Editing a minibinder against a bleomycin resistance family protein

The target is a bleomycin resistance family protein from Bacteroidaceae.

Target sequence: MTYQNLTPNLMVADVAKTIEYYEKVLGFETIMSVPCDEKLVFAIVQSNNIMLMFQDEQSLKAEYPQLAECDYKAGLTLYIHVDNILSLYEQLKNQARIVKELHTTFYGSQDFVIEDCNNYILTFSQDK

Starting binder: MSEEEKKKRKKEFFKELKNLGIQYIKAFNKKIKEAGPEDQKKAKKEALKELKEAQEKIYKKYKQ

The two are predicted to dock like this:
Amino acid sequence: MTYQNLTPNLMVADVAKTIEYYEKVLGFETIMSVPCDEKLVFAIVQSNNIMLMFQDEQSLKAEYPQLAECDYKAGLTLYIHVDNILSLYEQLKNQARIVKELHTTFYGSQDFVIEDCNNYILTFSQDK
Amino acid sequence: MSEEEKKKRKKEFFKELKNLGIQYIKAFNKKIKEAGPEDQKKAKKEALKELKEAQEKIYKKYKQ
Repeated sequence: MTYQNLTPNLMVADVAKTIEYYEKVLGFETIMSVPCDEKLVFAIVQSNNIMLMFQDEQSLKAEYPQLAECDYKAGLTLYIHVDNILSLYEQLKNQARIVKELHTTFYGSQDFVIEDCNNYILTFSQDK
Repeated sequence: MSEEEKKKRKKEFFKELKNLGIQYIKAFNKKIKEAGPEDQKKAKKEALKELKEAQEKIYKKYKQ
């Protein structure tokens, strides 16, 4: 048995605003979205081989009652390996909430950290 | 249609579309694995075509 791939499904307060942020700020493409009662309750975004799902808090808690007491900021962070991190940092430093500025780690990688529109922590990293 | 029937139909519509999105994820990842990383554009195009065709069928099914 081997694990084949992983796609996170993140609980969010507003799916439409989340996909707009990921499109306009982070450069993702929205692959599909699912409406319910005049609002979006689920969506998939993609950039190259990286995909994320977003689901409305109420919809996700109805699907999984085990999540009833969870806040959408429930301690998950994402670590995202990128190419051309300098270009990404220049693009994001005036468009995103920077939590940790661009820095070089002891191993020579370059990292920076943002907080997305839902307060999820995203670390971007490029080796060498 | 009763309120209970409307609620069931909305739930089934959501389930079908979410499952379809998950099938896109699976199809893309399978095609990438078979074609190699540098052919991601082709894999995405093929998987998106399958997604769009299936979405049309689901929307027609629930259009009444």

All structures here, and the effect of every edit, are computed rather than measured.

Q: Up, down or flat: predicted binding after the binder edit Pro37Glu?

A: Down. Position 37 lies in the loop between the binder's two helices, and neither proline nor glutamate holds a steady contact with the target, so contacts do not explain the drop. Proline restricts the backbone and may help set the turn between the helices. The starting design remains the current lead.

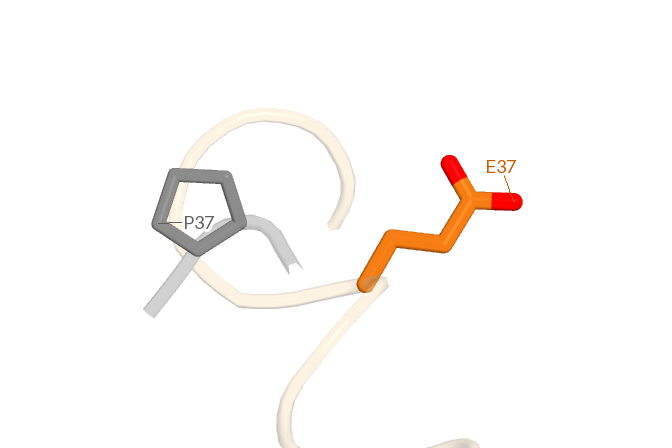
Pro37Glu, with the old binder laid onto the new pose, the old side chain gray and the new one orange; target residues, blue in these close-ups, are too distant to appear. Only one of the repeated predictions is pictured each time, with dashes for its possible hydrogen bonds; the discussion ignores those that don't recur across predictions.

Q: Does Leu17Tyr/Lys18Leu leave predicted binding unchanged?

A: No, it goes down. In the current lead, Leu17 on the first helix rests against target Val34, while Lys18 lies along target Phe42, hydrogen-bonds to target Gln55 and forms a salt bridge with target Glu63. The mutant cannot be placed reliably on the target, so its contacts are unknown. Leucine can make neither of lysine's polar bonds, and tyrosine adds bulk, but the two effects cannot be separated. Both edits are dropped.

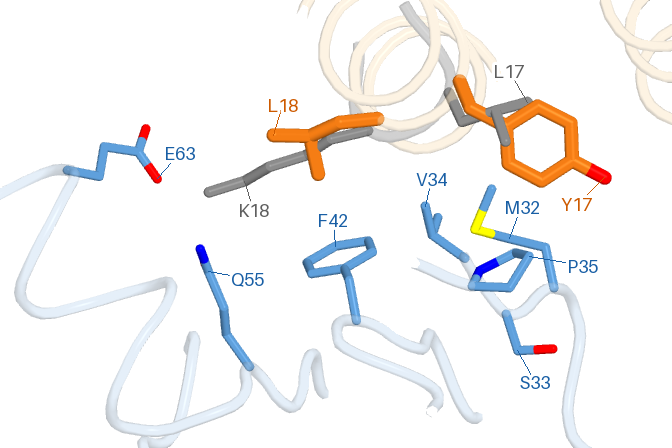
Leu17Tyr/Lys18Leu, with target residues including Val34, Phe42, Gln55 and Glu63.

Q: Would the Tyr24Asn mutant be expected to bind better or worse than the current lead?

A: Worse. Tyr24, on the first helix, presses against target Ile31, Gln46 and Met51 and also hydrogen-bonds to Gln46. The much shorter asparagine only grazes Ile31. Elsewhere, binder Leu17 picks up target Met32, and binder Phe13 loses target Pro35. The site seems to need tyrosine's reach, with a ring for the nonpolar surface and a hydroxyl available for hydrogen bonding. Tyr24 stays.

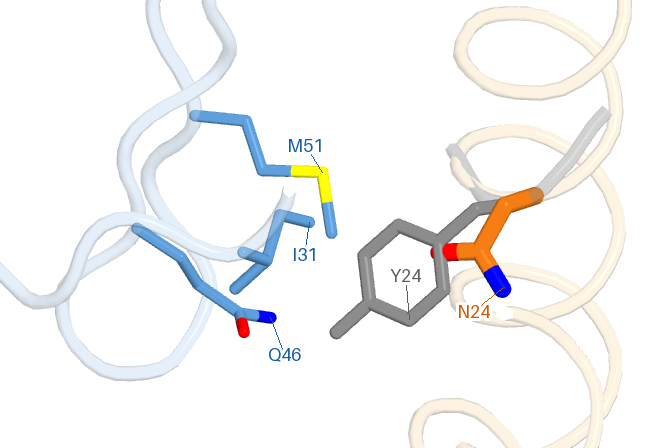
Tyr24Asn, with target Ile31, Gln46 and Met51.

Q: How is the Leu17Gln/Lys33Ile mutant predicted to bind, compared with the current lead?

A: More weakly. Gln17 still meets target Val34, but brings a polar amide to a nonpolar partner. Near the end of the first helix, Lys33 hydrogen-bonds to target Gln4, which isoleucine merely brushes. Binder Phe14 gains a contact with target Gln55, and the binder's own Gln55 settles against target Met32, while binder Phe13 leaves target Pro35. Either edit could account for the decline, and neither is kept.

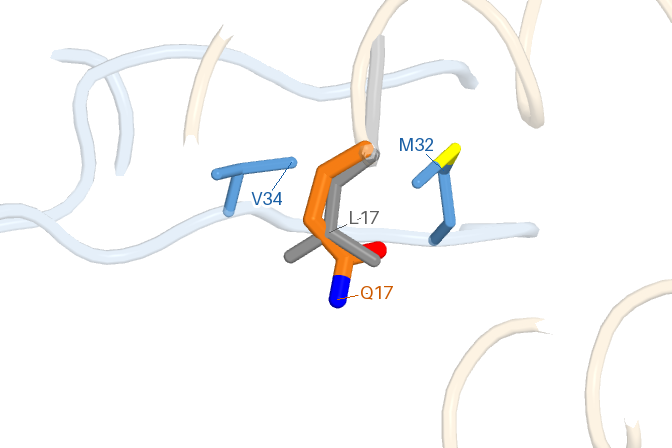
Leu17Gln, with target Met32 and Val34.

Q: Does Phe28Ile make this a weaker binder in the prediction?

A: No, it is about the same. Phe28, on the first helix, lies against target Asn49 and Met51. Isoleucine keeps only Met51, and binder Tyr24 loses its own contact with that methionine, but binder Ile32 now reaches Asn49. That rearrangement may offset the smaller side chain, and it suggests a ring is not essential here. The current lead keeps Phe28.

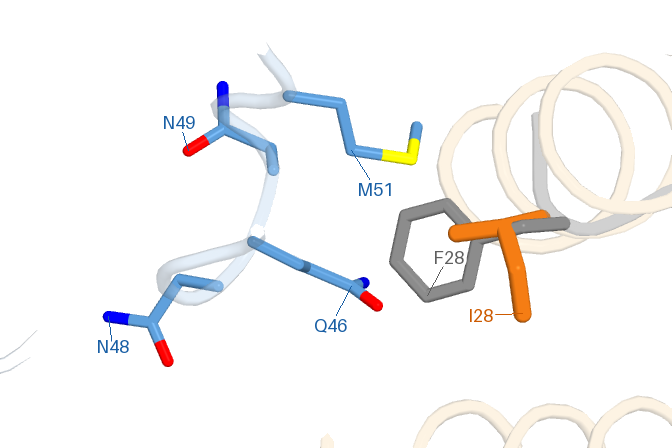
Phe28Ile, with target Gln46, Asn48, Asn49 and Met51.

Q: Up, down or flat: predicted binding after Ile25Tyr?

A: Down. Ile25, on the first helix, nestles among target Thr7, Ile44, Met51 and Met53, a largely nonpolar patch on the target's strands. With tyrosine there, no dependable arrangement of the complex emerges. A plausible reading is that a site suited to a compact, branched side chain cannot take a long ring with a polar tip. Ile25 stays.

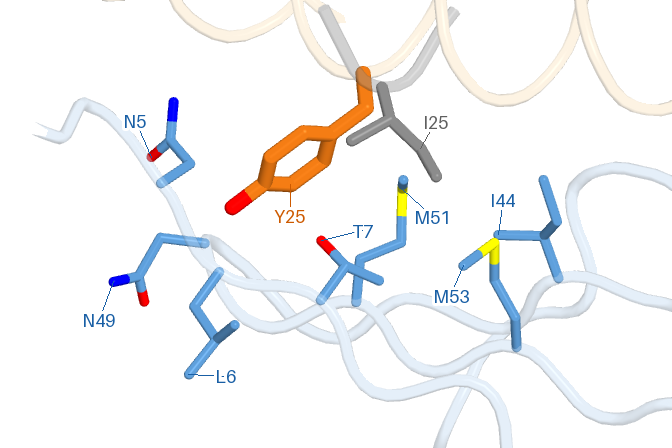
Ile25Tyr, with target residues including Thr7, Ile44, Met51 and Met53.

Q: Does Leu17Phe leave predicted binding unchanged?

A: Yes, essentially. Phenylalanine keeps leucine's contact with target Val34 and extends to target Met32. Binder Ile22 gains target Met53, while binder Phe13 loses target Pro35, so gains and losses may cancel. Position 17 appears to have room for a nonpolar ring, which makes bulk alone a less likely explanation for the Leu17Tyr/Lys18Leu result. The edit is not adopted.

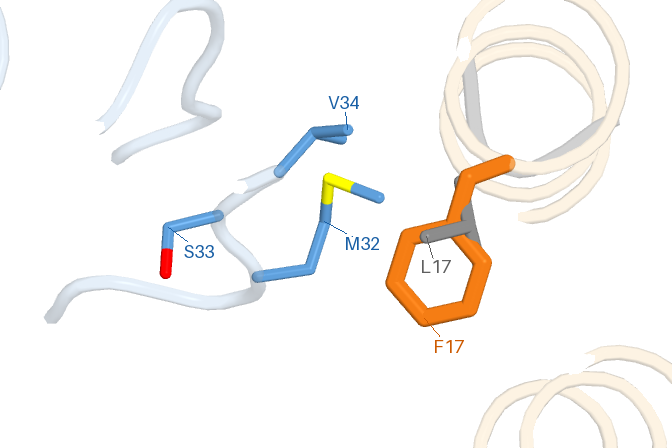
Leu17Phe, with target Met32, Ser33 and Val34.

Q: Would the Lys52Arg mutant be expected to bind better or worse than the current lead?

A: Better. Lys52, on the second helix, has no lasting contact with the target, whereas arginine hydrogen-bonds to the backbone of target Ile31. The charge is the same, but arginine's guanidinium group reaches farther and offers more hydrogen-bond donors, a good match for an exposed backbone carbonyl. That new bond is the likely source of the gain. This mutant becomes the current lead.

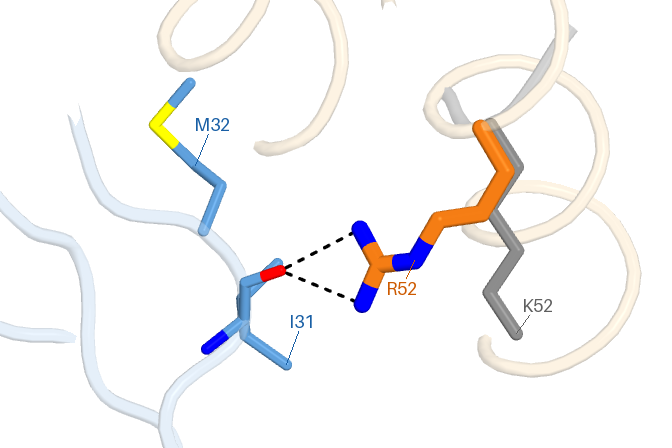
Lys52Arg, with target Ile31 and Met32.

Q: How is the Gln55Glu mutant of the binder predicted to bind, compared with the current lead?

A: More tightly. At this second-helix position, glutamine and glutamate both only skim target Met32, and binder Leu51 actually loses its contact with that methionine. The contacts therefore do not account for the gain. One possibility is that the negative charge pairs with Arg52, a helical turn away, and steadies it. Glu55 joins Arg52 in the current lead.

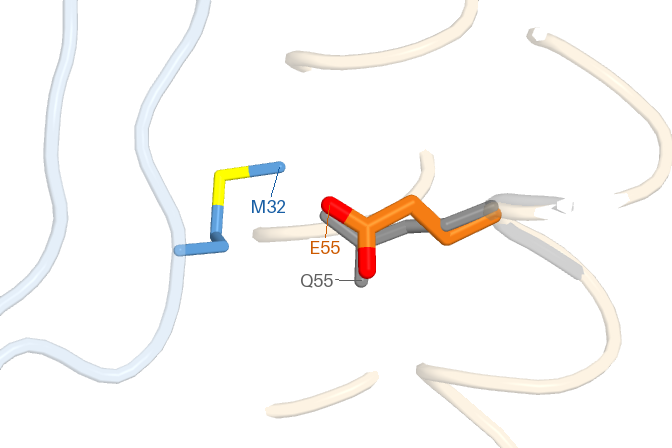
Binder edit Gln55Glu, with target Met32.

Q: Does Gln40Lys make this a weaker binder in the prediction?

A: Yes, weaker. Gln40 sits at the start of the second helix, in faint contact with Asn48 and Asn49 of a target loop, and lysine's contact is just as faint. Nothing in that comparison explains the loss. A neutral amide, able both to donate and to accept hydrogen bonds, may suit these asparagines better than a positive charge does. Gln40 stays.

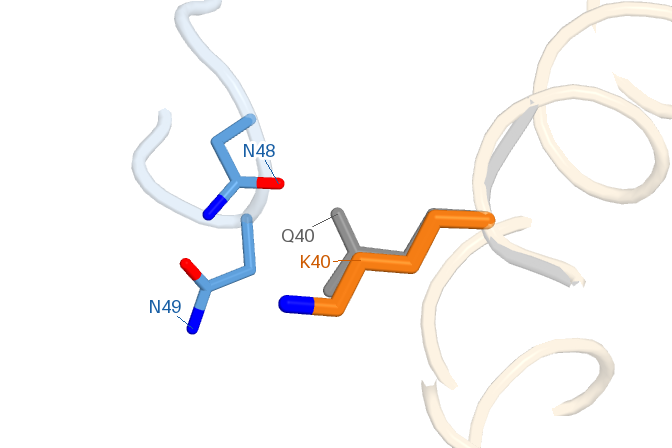
Gln40Lys, with target Asn48 and Asn49.

Q: Up, down or flat: predicted binding after Phe28Tyr/Pro37Glu?

A: Down, by a lot. In the current lead, Phe28 covers target Asn49 and Met51, and Pro37 has no steady target partner. The mutant's position on the target is too uncertain for new contacts to be read. Pro37Glu is suspect, given its earlier result, but this pair cannot show what the added hydroxyl at position 28 does. Neither edit is carried forward.

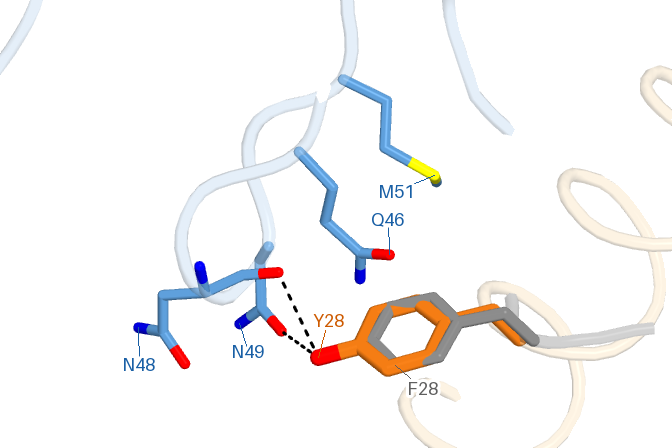
Phe28Tyr, with target Gln46, Asn48, Asn49 and Met51.

Q: Does Pro37Glu alone, now in the binder carrying Arg52 and Glu55, leave predicted binding unchanged?

A: No, it falls sharply. Again neither residue engages the target steadily, and the only contact change is that binder Leu17 gains target Met32, which does not explain a loss. The edit has now lowered predicted binding in two backgrounds, supporting the inference that proline helps shape the binder's loop. The current lead keeps Pro37.

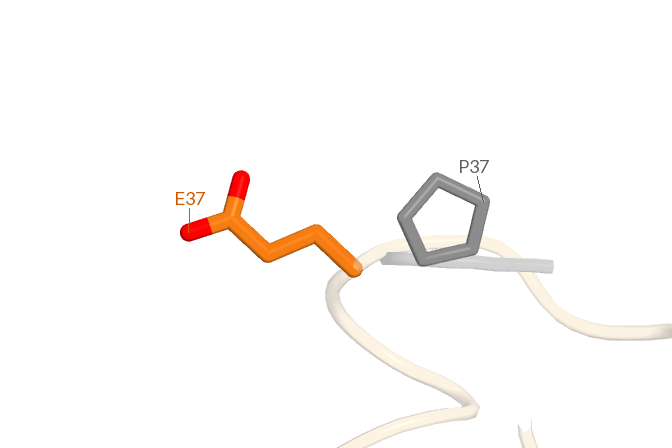
Pro37Glu, with the old binder laid onto the new pose and no target residue near enough to draw.

Q: Would the single Phe28Tyr mutant be expected to bind better or worse than the current lead?

A: Neither; about the same. Tyrosine keeps phenylalanine's contact with target Asn49 and adds hydrogen bonds to that residue and to the backbone of target Asn48, but gives up target Met51. The new bonds may only repay the lost packing and the cost of taking a hydroxyl out of water. This points to Pro37Glu as the main liability in the earlier pair. Phe28 stays.

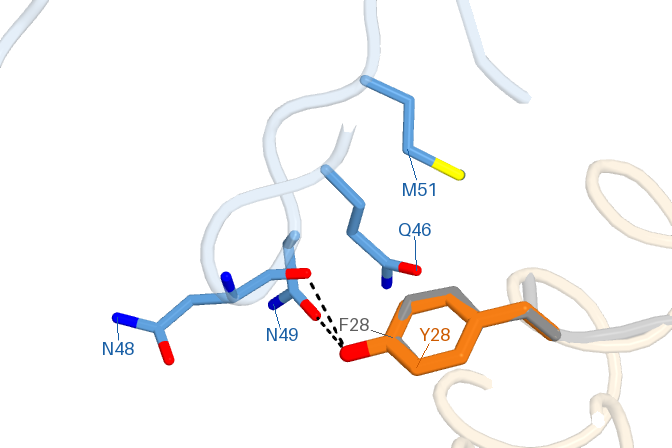
Phe28Tyr, with target Gln46, Asn48, Asn49 and Met51.

Q: How is the Phe28Lys/Glu55Trp mutant predicted to bind, compared with the current lead?

A: Far more weakly. Phe28's contacts with target Asn49 and Met51, and Glu55's light touch on target Met32, give way to a complex too uncertain to interpret. Lysine puts a charge where the uncharged phenylalanine, isoleucine and tyrosine are all tolerated. Tryptophan replaces a favorable glutamate with a bulky ring. Either or both could be responsible, and both are discarded.

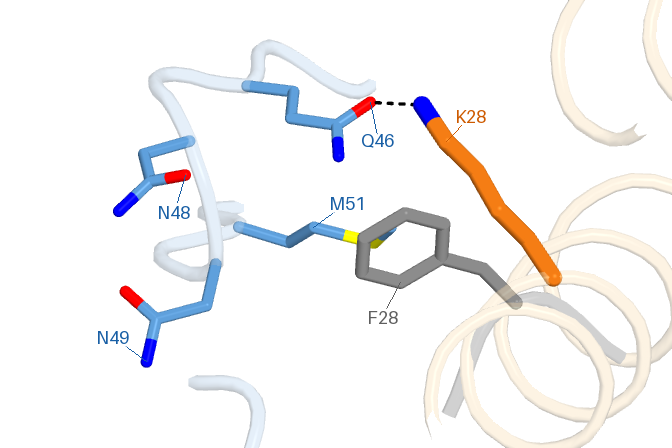
Phe28Lys, with target Gln46, Asn48, Asn49 and Met51.

Q: Does Ala43Val/Ala54Gly make this a weaker binder in the prediction?

A: No, a much stronger one. Both positions are on the second helix, and neither has a steady target contact before or after. The visible change is at binder Leu51, which now rests on target Ile31 and Met32. Adding bulk at one position and removing it at the other may adjust how the helix sits, bringing that leucine onto a nonpolar surface. Neither edit is tested alone, so the credit belongs to the pair. This mutant becomes the current lead.

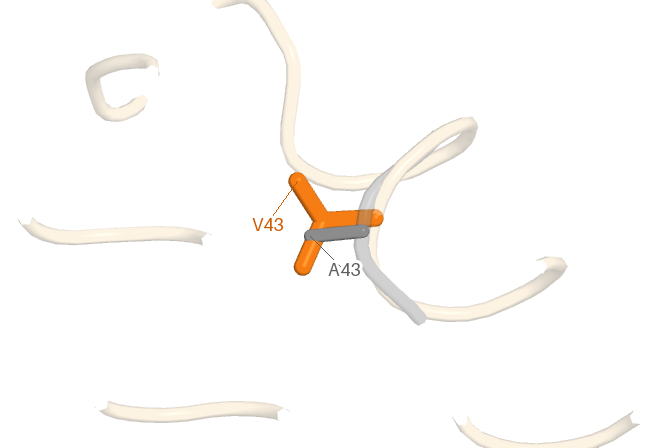
Ala43Val, with no target residue near enough to draw.

Q: Up, down or flat: predicted binding after Leu51Tyr?

A: Flat. Leu51, midway along the second helix, contacts target Ile31 and Met32, while tyrosine keeps only Met32. Binder Asn29 also loses its hydrogen bond to target Asn5. These losses do not show in the outcome, perhaps because the broad ring against methionine compensates. The current lead keeps Leu51.

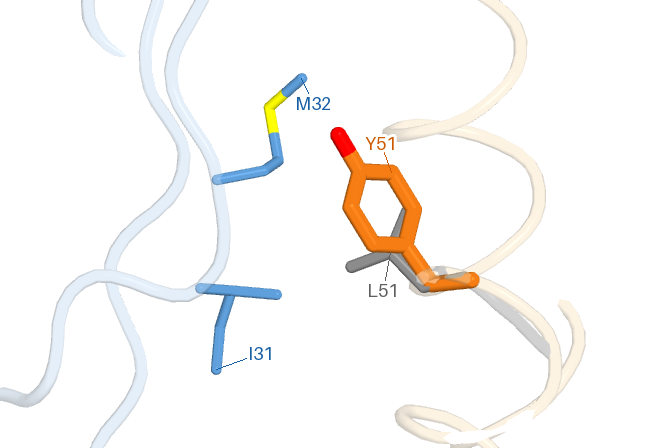
Leu51Tyr, with target Ile31 and Met32.

The best design overall carries Ala43Val/Lys52Arg/Ala54Gly/Gln55Glu. It is predicted to bind far better than the starting design, with a confidently modelled interface.

Final binder: MSEEEKKKRKKEFFKELKNLGIQYIKAFNKKIKEAGPEDQKKVKKEALKELREGEEKIYKKYKQ

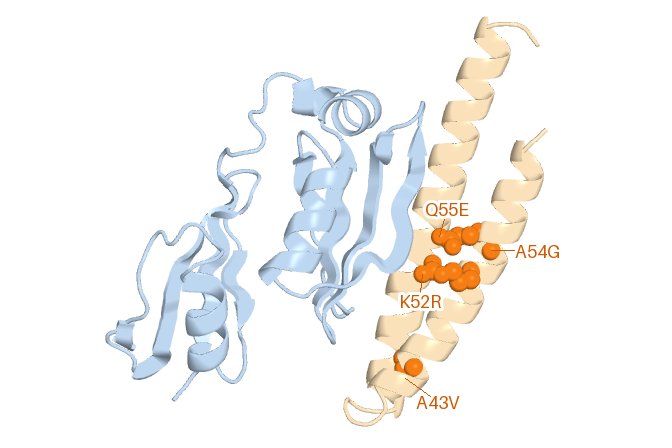
The whole final complex, with the target pale blue, the binder pale orange and the side chains that differ from the start as orange spheres.

For this target, the predictions favor nonpolar side chains laid across its strands. On the binder's first helix, that means compact Ile25 against target Thr7, Ile44, Met51 and Met53, and Tyr24 against target Ile31, Gln46 and Met51. Position 17 accepts leucine or phenylalanine beside target Val34, and position 28 accepts phenylalanine, isoleucine or tyrosine. Binder Phe13 and Phe14, never edited, cover target Pro35, Val34, Val41 and Phe42. On the second helix, Leu48 and Leu51 meet the target's Ile31 and Met32 patch, with tyrosine tolerated at 51.

Around this core, the predictions favor Arg52 for the backbone of target Ile31, and Gln40, which in the final design hydrogen-bonds to target Asn49. That design also keeps salt bridges from binder Lys10, Lys18 and Lys44 to target Asp37, Glu63 and Glu29, respectively, and hydrogen bonds from binder Asn29 and Lys33 to target Asn5 and Gln4, though none of these residues is edited alone. Positions with little or no target contact matter too: the predictions favor Pro37, Glu55 and the Val43/Gly54 pair.

They disfavor shrinking Tyr24 to asparagine, enlarging Ile25 to tyrosine, replacing Pro37 with glutamate and putting lysine at 40. Leu17Tyr/Lys18Leu, Leu17Gln/Lys33Ile and Phe28Lys/Glu55Trp are disfavored as pairs, with the share of each edit unresolved.